The target was an MPN domain-containing protein from a marine sediment metagenome.

Target sequence: MSRPYCHSSKEVFDYLYHALRDLRKEKFKVLFLDAKNQILKEETVFEGTVDSSAVYPREIMKKALRWDASSLIFVHNHPSGDPEPSVSDREITKELVFAANVMQLKVLDHIIIGNNCYFSLADEGMIEDYDIIFQDFSKRDHERKKNQ

Starting minibinder sequence: NNEEAYKEIRSLLLELFEILAEAKDDDDDDEVLEKLQKIFDEIIELAEENGFDYAIDFVKDMAKDIVKEFLEAKQ

Predicted starting complex, target first:
Amino acid sequence: MSRPYCHSSKEVFDYLYHALRDLRKEKFKVLFLDAKNQILKEETVFEGTVDSSAVYPREIMKKALRWDASSLIFVHNHPSGDPEPSVSDREITKELVFAANVMQLKVLDHIIIGNNCYFSLADEGMIEDYDIIFQDFSKRDHERKKNQ
Amino acid sequence: NNEEAYKEIRSLLLELFEILAEAKDDDDDDEVLEKLQKIFDEIIELAEENGFDYAIDFVKDMAKDIVKEFLEAKQ
Repeated sequence: MSRPYCHSSKEVFDYLYHALRDLRKEKFKVLFLDAKNQILKEETVFEGTVDSSAVYPREIMKKALRWDASSLIFVHNHPSGDPEPSVSDREITKELVFAANVMQLKVLDHIIIGNNCYFSLADEGMIEDYDIIFQDFSKRDHERKKNQ
Repeated sequence: NNEEAYKEIRSLLLELFEILAEAKDDDDDDEVLEKLQKIFDEIIELAEENGFDYAIDFVKDMAKDIVKEFLEAKQ
């Protein structure tokens, strides 16, 4: 049996929308993908108000390593219906991108589901921005050590 | 380079998981702990030589979490 295949934010939205659209609470889900972008595991890691203390990057990365994932997609819903990422959503996403970079895993997207709509952080260039920020820190540290 | 170091760190973390998954009740605990300590020290060394503050802390905490799971399973 073939596993679900994800190429785009639209495909992820279509895959999960009906499971997440009518919830009164936020659920935060992680899709663990193999090198062919097939879903290995789908896990709900938190229910309730999403903030930096509710989602644990180390636990997610440990699972990704144990399941031999190559990439990750994060998905959660806003019961308000407005998919615009909050400050907390952006902060946790950046932290997850940093953790993934350290573990040599790729964050493909973070998708926020609203009322018959979604916001893809990847489509808005935000995942790439966080990847660049990580690389900048690594390059600056390398240049500092080289000059010492 | 940093990318090569992170790949090696990932590989060593996977080795920690492998040792823990294969450890048996009748294994010599001191021998298993010695293997874990050796790998743990190598992970820390690589992180400190190649990472920036965030990455060093993250790697240390990952390695500690994995070893802690072994110690708690022995209870």

All structures and binding outcomes described here were computationally predicted, not measured.

## Variant 1

Y6I/K7R/L13I/Y54F was predicted to bind far less strongly than the starting design, which served as the reference. In the reference, binder Y6 lay against target V102, Q104 and F134, K7 against Q104, and L13 against M103. Binder Y54 contacted target F98, A99 and V102 and hydrogen-bonded to the A99 backbone. Phenylalanine lacks the hydroxyl for that bond, but the variant could not be placed reliably, leaving the cause open.

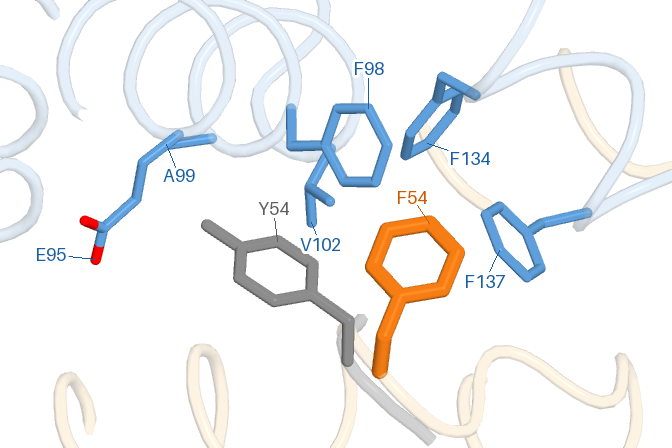
Y54F overlaid on the reference pose near target F98, A99 and V102, with the old side chain gray, the new one orange and target residues blue. Throughout, dashed lines are the polar contacts of just the one model drawn; the description keeps to bonds found in a majority of the models.

## Variant 2

Carrying E48D/Y54N/D61Q/M62Y, the binder was greatly impaired in predicted binding, and its position was uncertain. Binder D61 had formed a salt bridge with target R58, M62 had nestled against R58, M61 and K62, and the E48 backbone had hydrogen-bonded to K145. Loss of the Y54 ring or crowding by the rigid Y62 may have contributed.

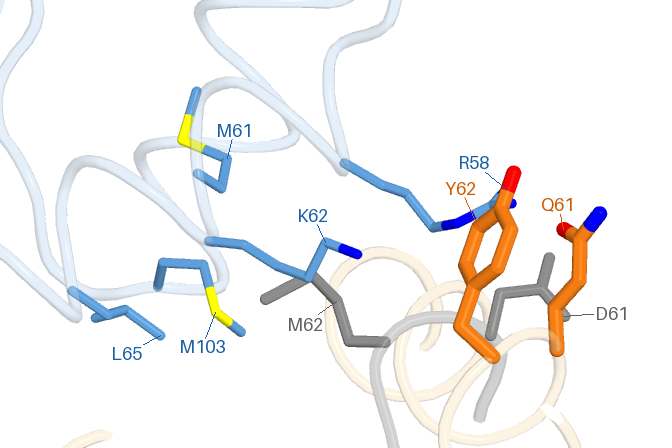
M62Y and D61Q overlaid on the reference pose beside target R58, M61 and K62.

## Variant 3

The computed verdict on N2T/Y6L/D61E/M62K was sharply reduced binding, with no dependable pose. Binder N2 had hydrogen-bonded to the backbone of target S138. D61E preserved the charge, whereas M62K introduced a positive one near target R58 and K62, a possible source of repulsion.

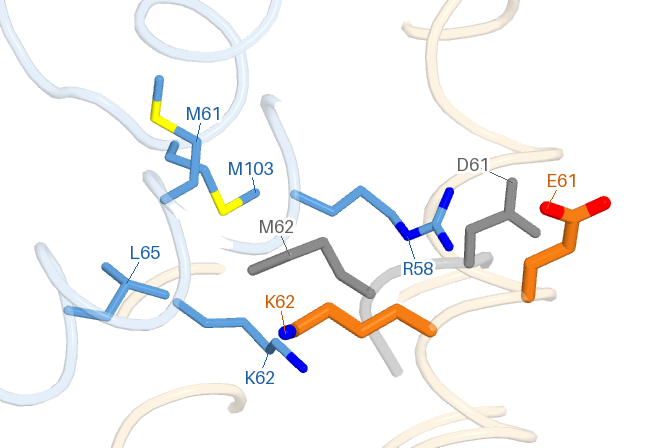
M62K and D61E overlaid on the reference pose near target R58, M61 and K62.

## Variant 4

F17L/E49S was predicted to bind about as strongly as the reference and was not retained. Binder L17 met the same target residues as F17 (K62, L65 and R66), suggesting that an aliphatic side chain sufficed there. Binder E49 had only grazed target K145, and serine made no persistent contact.

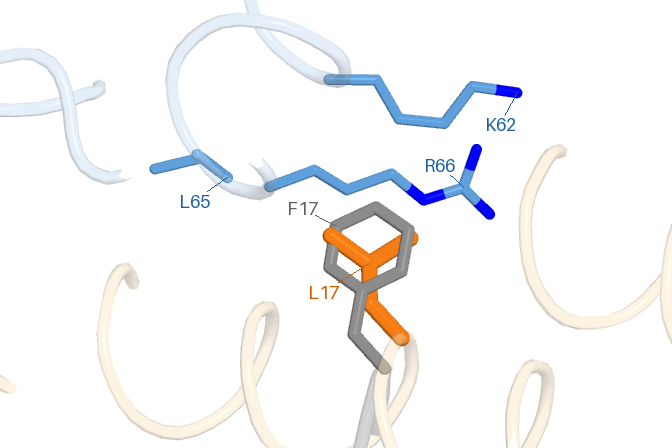
F17L beside target K62, L65 and R66.

## Variant 5

With Y6E/D65S, modelled binding was severely impaired, and no reliable complex emerged. Y6E put a carboxylate where a ring had covered nonpolar target V102 and F134. D65S removed the acid that had bridged target R58 and K62, albeit near the like-charged E59. Either change could have been costly.

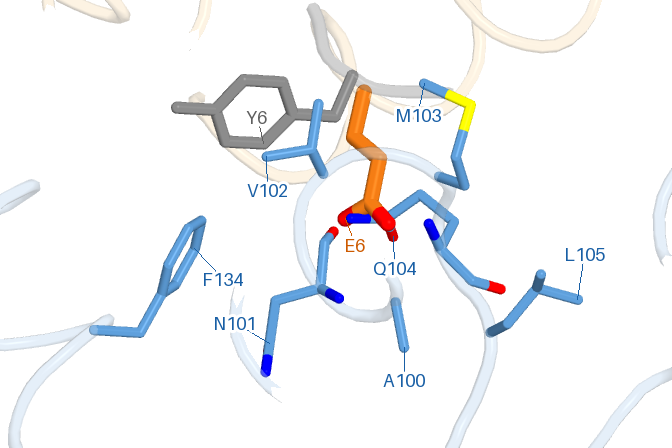
Y6E overlaid on the reference pose near target V102, Q104 and F134.

## Variant 6

The prediction for Y6F/R10M was a large loss of binding, with the pose unresolved. Binder R10 had rested on target L65 and paired with D68; methionine could supply the nonpolar contact but not the charge. The effect of deleting the Y6 hydroxyl could not be separated from this.

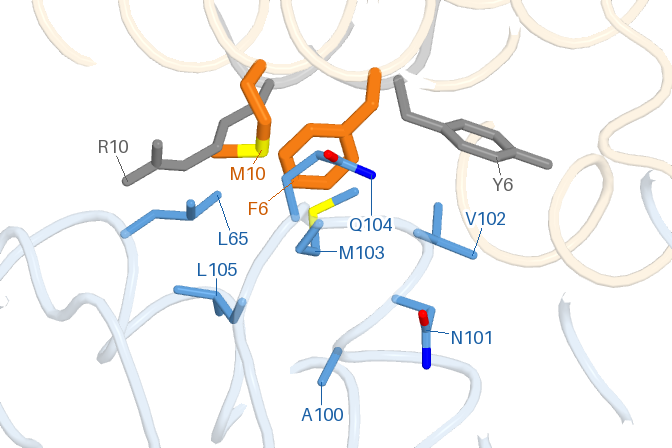
Y6F and R10M overlaid on the reference pose near target L65, V102 and Q104.

## Variant 7

E49D/F52N/A55L/E69F was expected to bind much more weakly than the reference and lacked a credible pose. Binder loop residue F52 had contacted target F98, F134, F137, S138 and D141, and E69 had formed a salt bridge with K62. Besides removing that ring and charge, the variant enlarged binder A55, which had lightly touched target V102 and may have had little room.

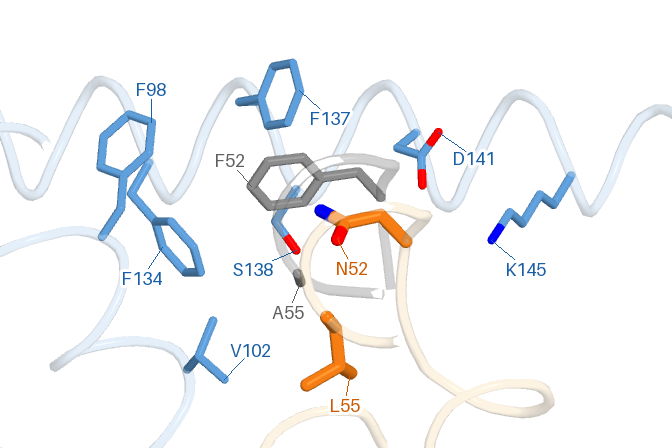
F52N and A55L near target F98, V102, F134 and F137.

## Variant 8

Bearing Y6K/Y54H, the binder was far poorer in predicted binding and could not be positioned with confidence. Both tyrosines had adjoined target V102. A charged lysine and a smaller, more polar histidine presumably suited this hydrophobic surface less well.

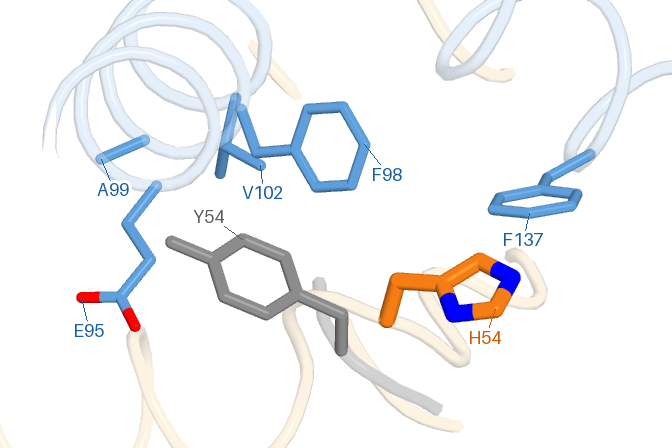
Y54H near target F98, A99 and V102.

## Variant 9

The modelled result for L13Y/Y54M was greatly reduced binding. Binder Y13 kept target M103 and added L65, while binder R10 and M62 also reached M103. However, binder M54 contacted target F98 and F137, giving up V102 and A99 with its hydrogen bond, and binder F58 lost V102. The additional packing apparently did not compensate.

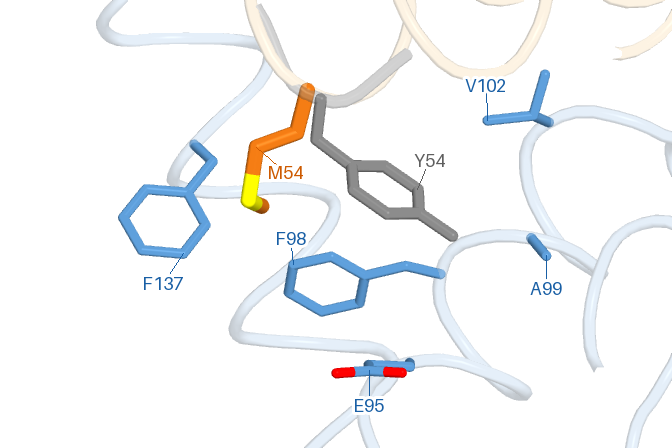
Y54M with target F98, A99, V102 and F137.

## Variant 10

E48R/E49L/F52H/D61V was predicted to bind far less strongly than the reference, with no settled pose. Binder R48 introduced a positive charge near target K145, H52 made the loop ring more polar, and V61 could not pair with target R58. Their individual effects were unresolved.

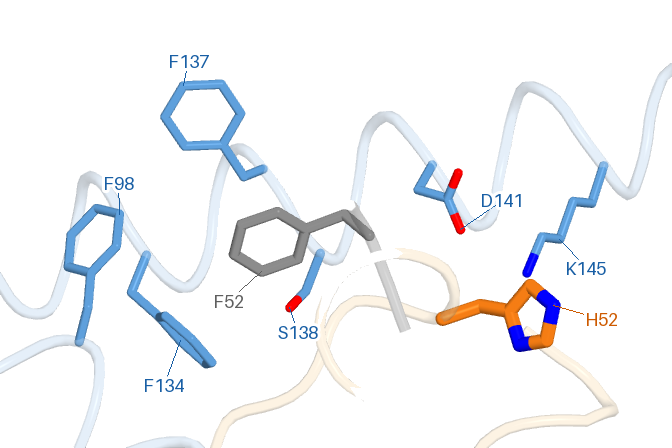
F52H overlaid on the reference pose near target F134, F137, S138 and D141.

## Variant 11

With F52M/F58Y/I66V/E69V, computed binding was heavily impaired and placement was unreliable. Binder F58 had sat among target P57, R58, M61, A99, V102 and M103, a mostly nonpolar pocket that may not accommodate a hydroxyl. The variant also lacked the F52 ring and E69 charge, and shortened I66, which had only brushed target K62.

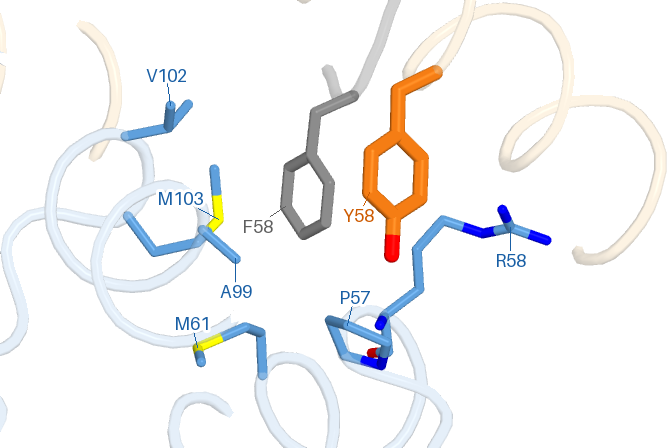
F58Y overlaid on the reference pose among target P57, M61, A99 and M103.

## Variant 12

The predicted verdict on Y54S/F58H was a steep fall in binding, without a trustworthy pose. These binder positions, one helical turn apart, had jointly covered target A99 and V102. Making both smaller and more polar probably sacrificed hydrophobic burial.

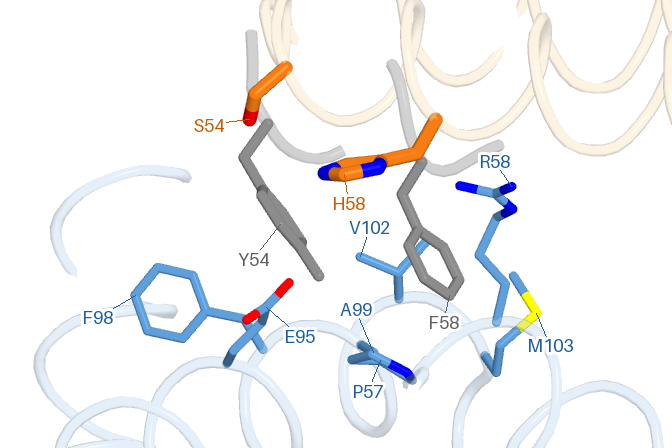
F58H and Y54S overlaid on the reference pose near target F98, A99, V102 and M103.

## Variant 13

Y6H/A55I was modelled as binding much less strongly than the reference, and its orientation remained uncertain. Both binder positions bordered target V102. Histidine may have covered it less effectively than tyrosine, or the branched isoleucine may have crowded it.

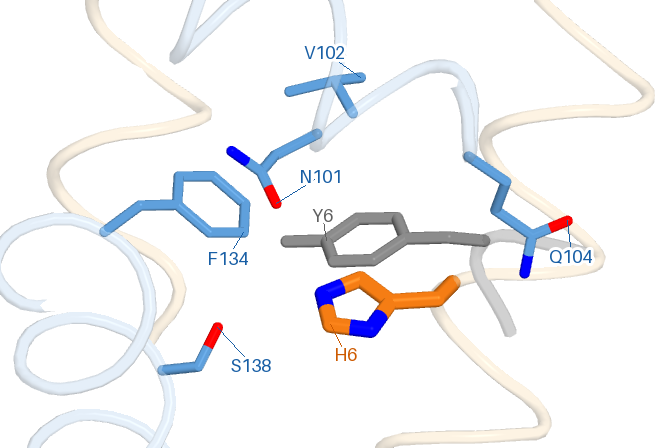
Y6H near target V102, Q104 and F134.

## Variant 14

Carrying Y6F/L14Y/E49D/G51R, the binder was greatly impaired in predicted binding. Binder F6 preserved the contacts of Y6, but Y14 only skimmed target L65, against which L14 had packed. Binder R51 lay against target K145, and D49 made no lasting contact. New hydrogen bonds linked binder R10, N50 and D53 to target A69, H142 and D141, respectively, while binder F17, E48 and Y54 lost interactions with R66, K145 and A99. These mixed changes did not clearly explain so large a drop.

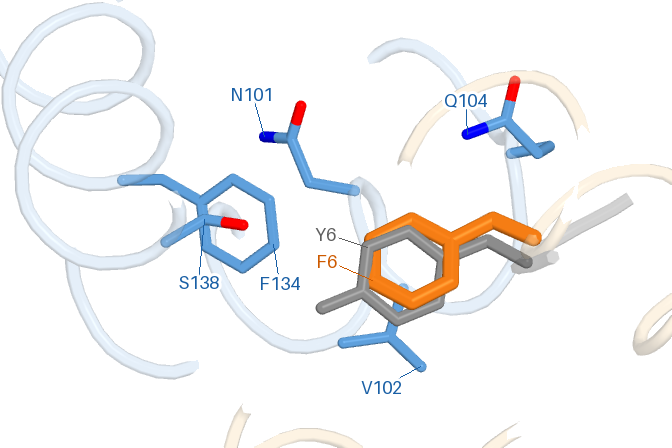
Y6F beside target V102, Q104 and F134.

## Variant 15

The computed verdict on F17L/D61N was improved binding, and this variant became the reference. Binder L17 again contacted target K62, L65 and R66. Binder N61 still lay against target R58 but formed no salt bridge, so the contacts offered no evident reason for the gain. The neutral result of variant 4 pointed toward D61N, although neither substitution was tested alone.

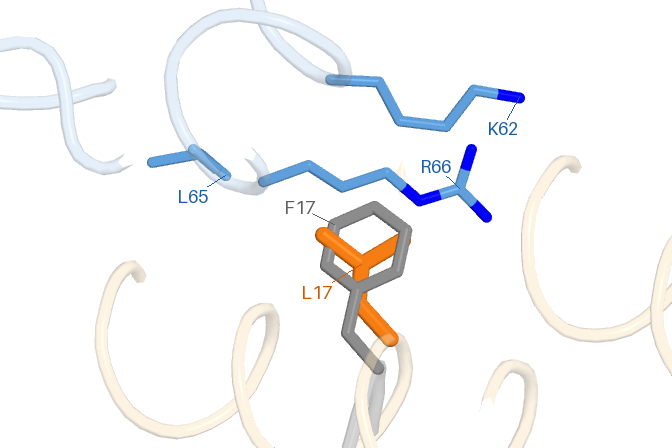
F17L with target K62, L65 and R66.

## Variant 16

Y54L/F58Y/I66Y/E69Q was predicted to bind far less strongly than the new reference and gave no reliable pose. It removed the binder's ring at 54, added a hydroxyl at 58 and enlarged residue 66. It also neutralized binder E69, which in this reference bridged target K62 and R66. Any of these could have contributed.

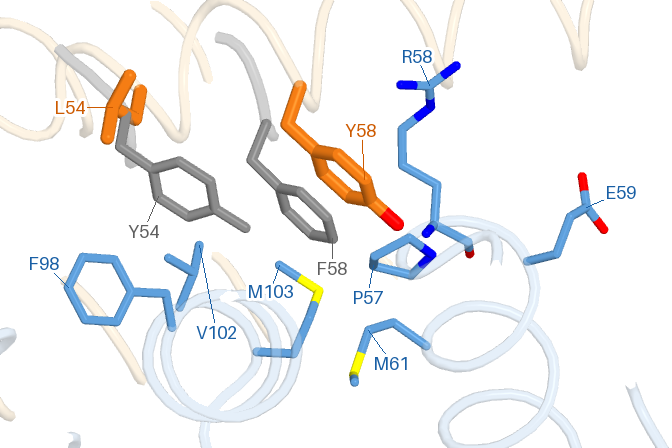
F58Y and Y54L overlaid on the reference pose near target P57, F98, V102 and M103.

## Variant 17

With N2L/F58M, the binder was much weakened in modelled binding. Binder L2 touched target S138 without the hydrogen bonding of N2. Binder M58 retained target M61, A99 and M103 but lost P57, R58 and V102, although binder M62 gained M103. A flexible chain seemed to fill the pocket less completely than a ring.

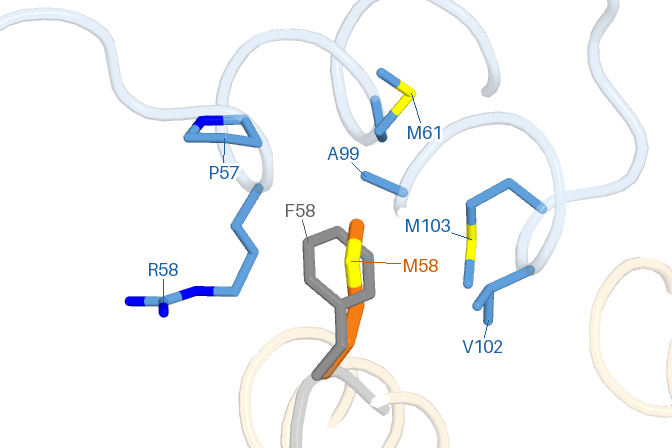
F58M among target P57, R58, M61, A99, V102 and M103.

## Variant 18

The prediction for E48K/F52L/Y54F/N61D was sharply reduced binding. Binder F54 exchanged target A99 and V102 for F134, F137 and a backbone hydrogen bond to D141, keeping F98; this suggested that the tyrosine hydroxyl had anchored the ring. Binder L52 only grazed target D141, and binder positions 48 and 51 lost their backbone hydrogen bonds to K145. The restored salt bridge from binder D61 to target R58 did not rescue the variant.

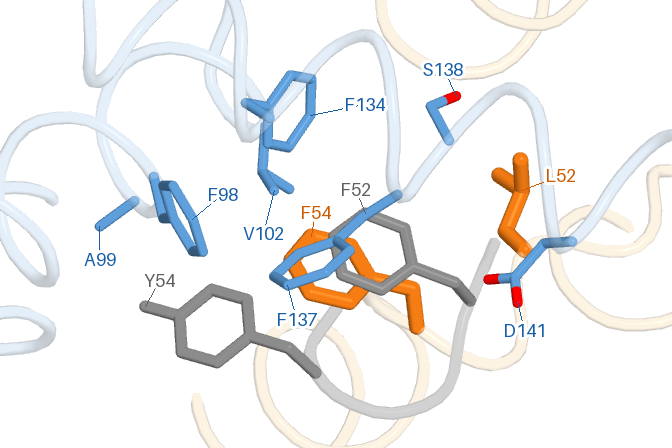
Y54F and F52L near target F98, F134, F137 and D141.

## Variant 19

N2Q/L14K/A21D/F52S was predicted to bind more strongly than the reference and replaced it. Binder K14 preserved packing against target L65 and added a salt bridge to D68. Binder D21 paired with target R66, where alanine had made no steady contact, and Q2 still hydrogen-bonded to S138. Binder S52 kept target S138 and D141 but relinquished F134 and F137.

Elsewhere, binder L13 gained target L65, and the D53 backbone bonded to target D141 despite their like charges. Binder Y6, E48 and F58 lost interactions with target F134, K145 and V102, respectively. The new charge pairs plausibly outweighed these losses, but no substitution was isolated.

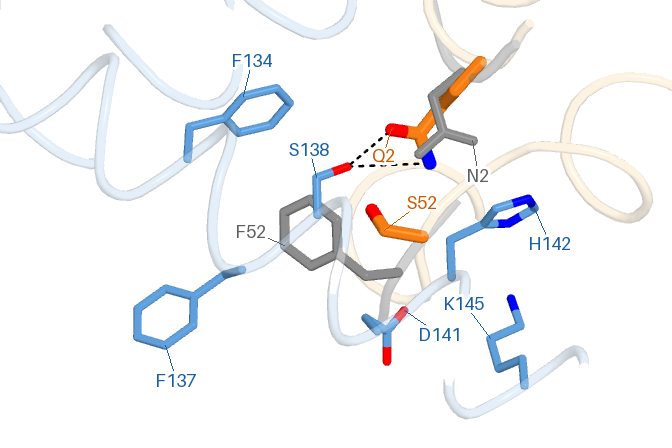
F52S and N2Q near target F134, S138 and D141.

## Final design and interface preferences

Variant 19, carrying N2Q/L14K/F17L/A21D/F52S/D61N relative to the start, was the best design overall, with stronger predicted binding and a confidently modelled interface.

Final sequence: NQEEAYKEIRSLLKELLEILDEAKDDDDDDEVLEKLQKIFDEIIELAEENGSDYAIDFVKNMAKDIVKEFLEAKQ

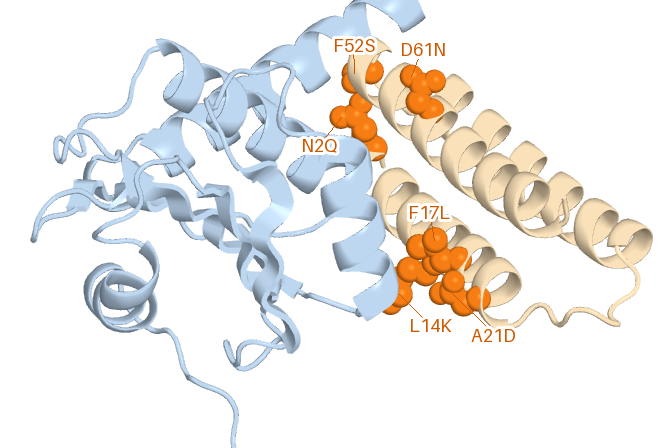
The final complex, with the target pale blue, the binder pale orange and side chains differing from the start as orange spheres.

The predictions favored an aromatic core on the binder: F58 in the pocket around target M61, A99 and M103, Y54 against F98 and V102 with its hydrogen bond to A99, and Y6 against V102 and Q104. Every variant altering one of these fared far worse, even with conservative replacements, although each carried other substitutions too. Binder L13, L17 and M62 supplied further nonpolar packing, and the small A55 fitted beside target V102.

Around this core, the predictions favored complementary charges: binder K14 toward target D68, and binder D21, D65 and E69 toward the basic R58, K62 and R66. Binder R10 lay along target L65, and an amide at position 2 hydrogen-bonded to S138. Not every salt bridge or ring was needed, since the best design had a neutral N61 and a small S52, although other replacements at both positions appeared in much poorer variants.

The changes to avoid, as far as these combined substitutions showed, were replacing the core aromatics, enlarging binder residue 55, placing lysine or tyrosine at 62, and removing the charges at 10, 65 or 69.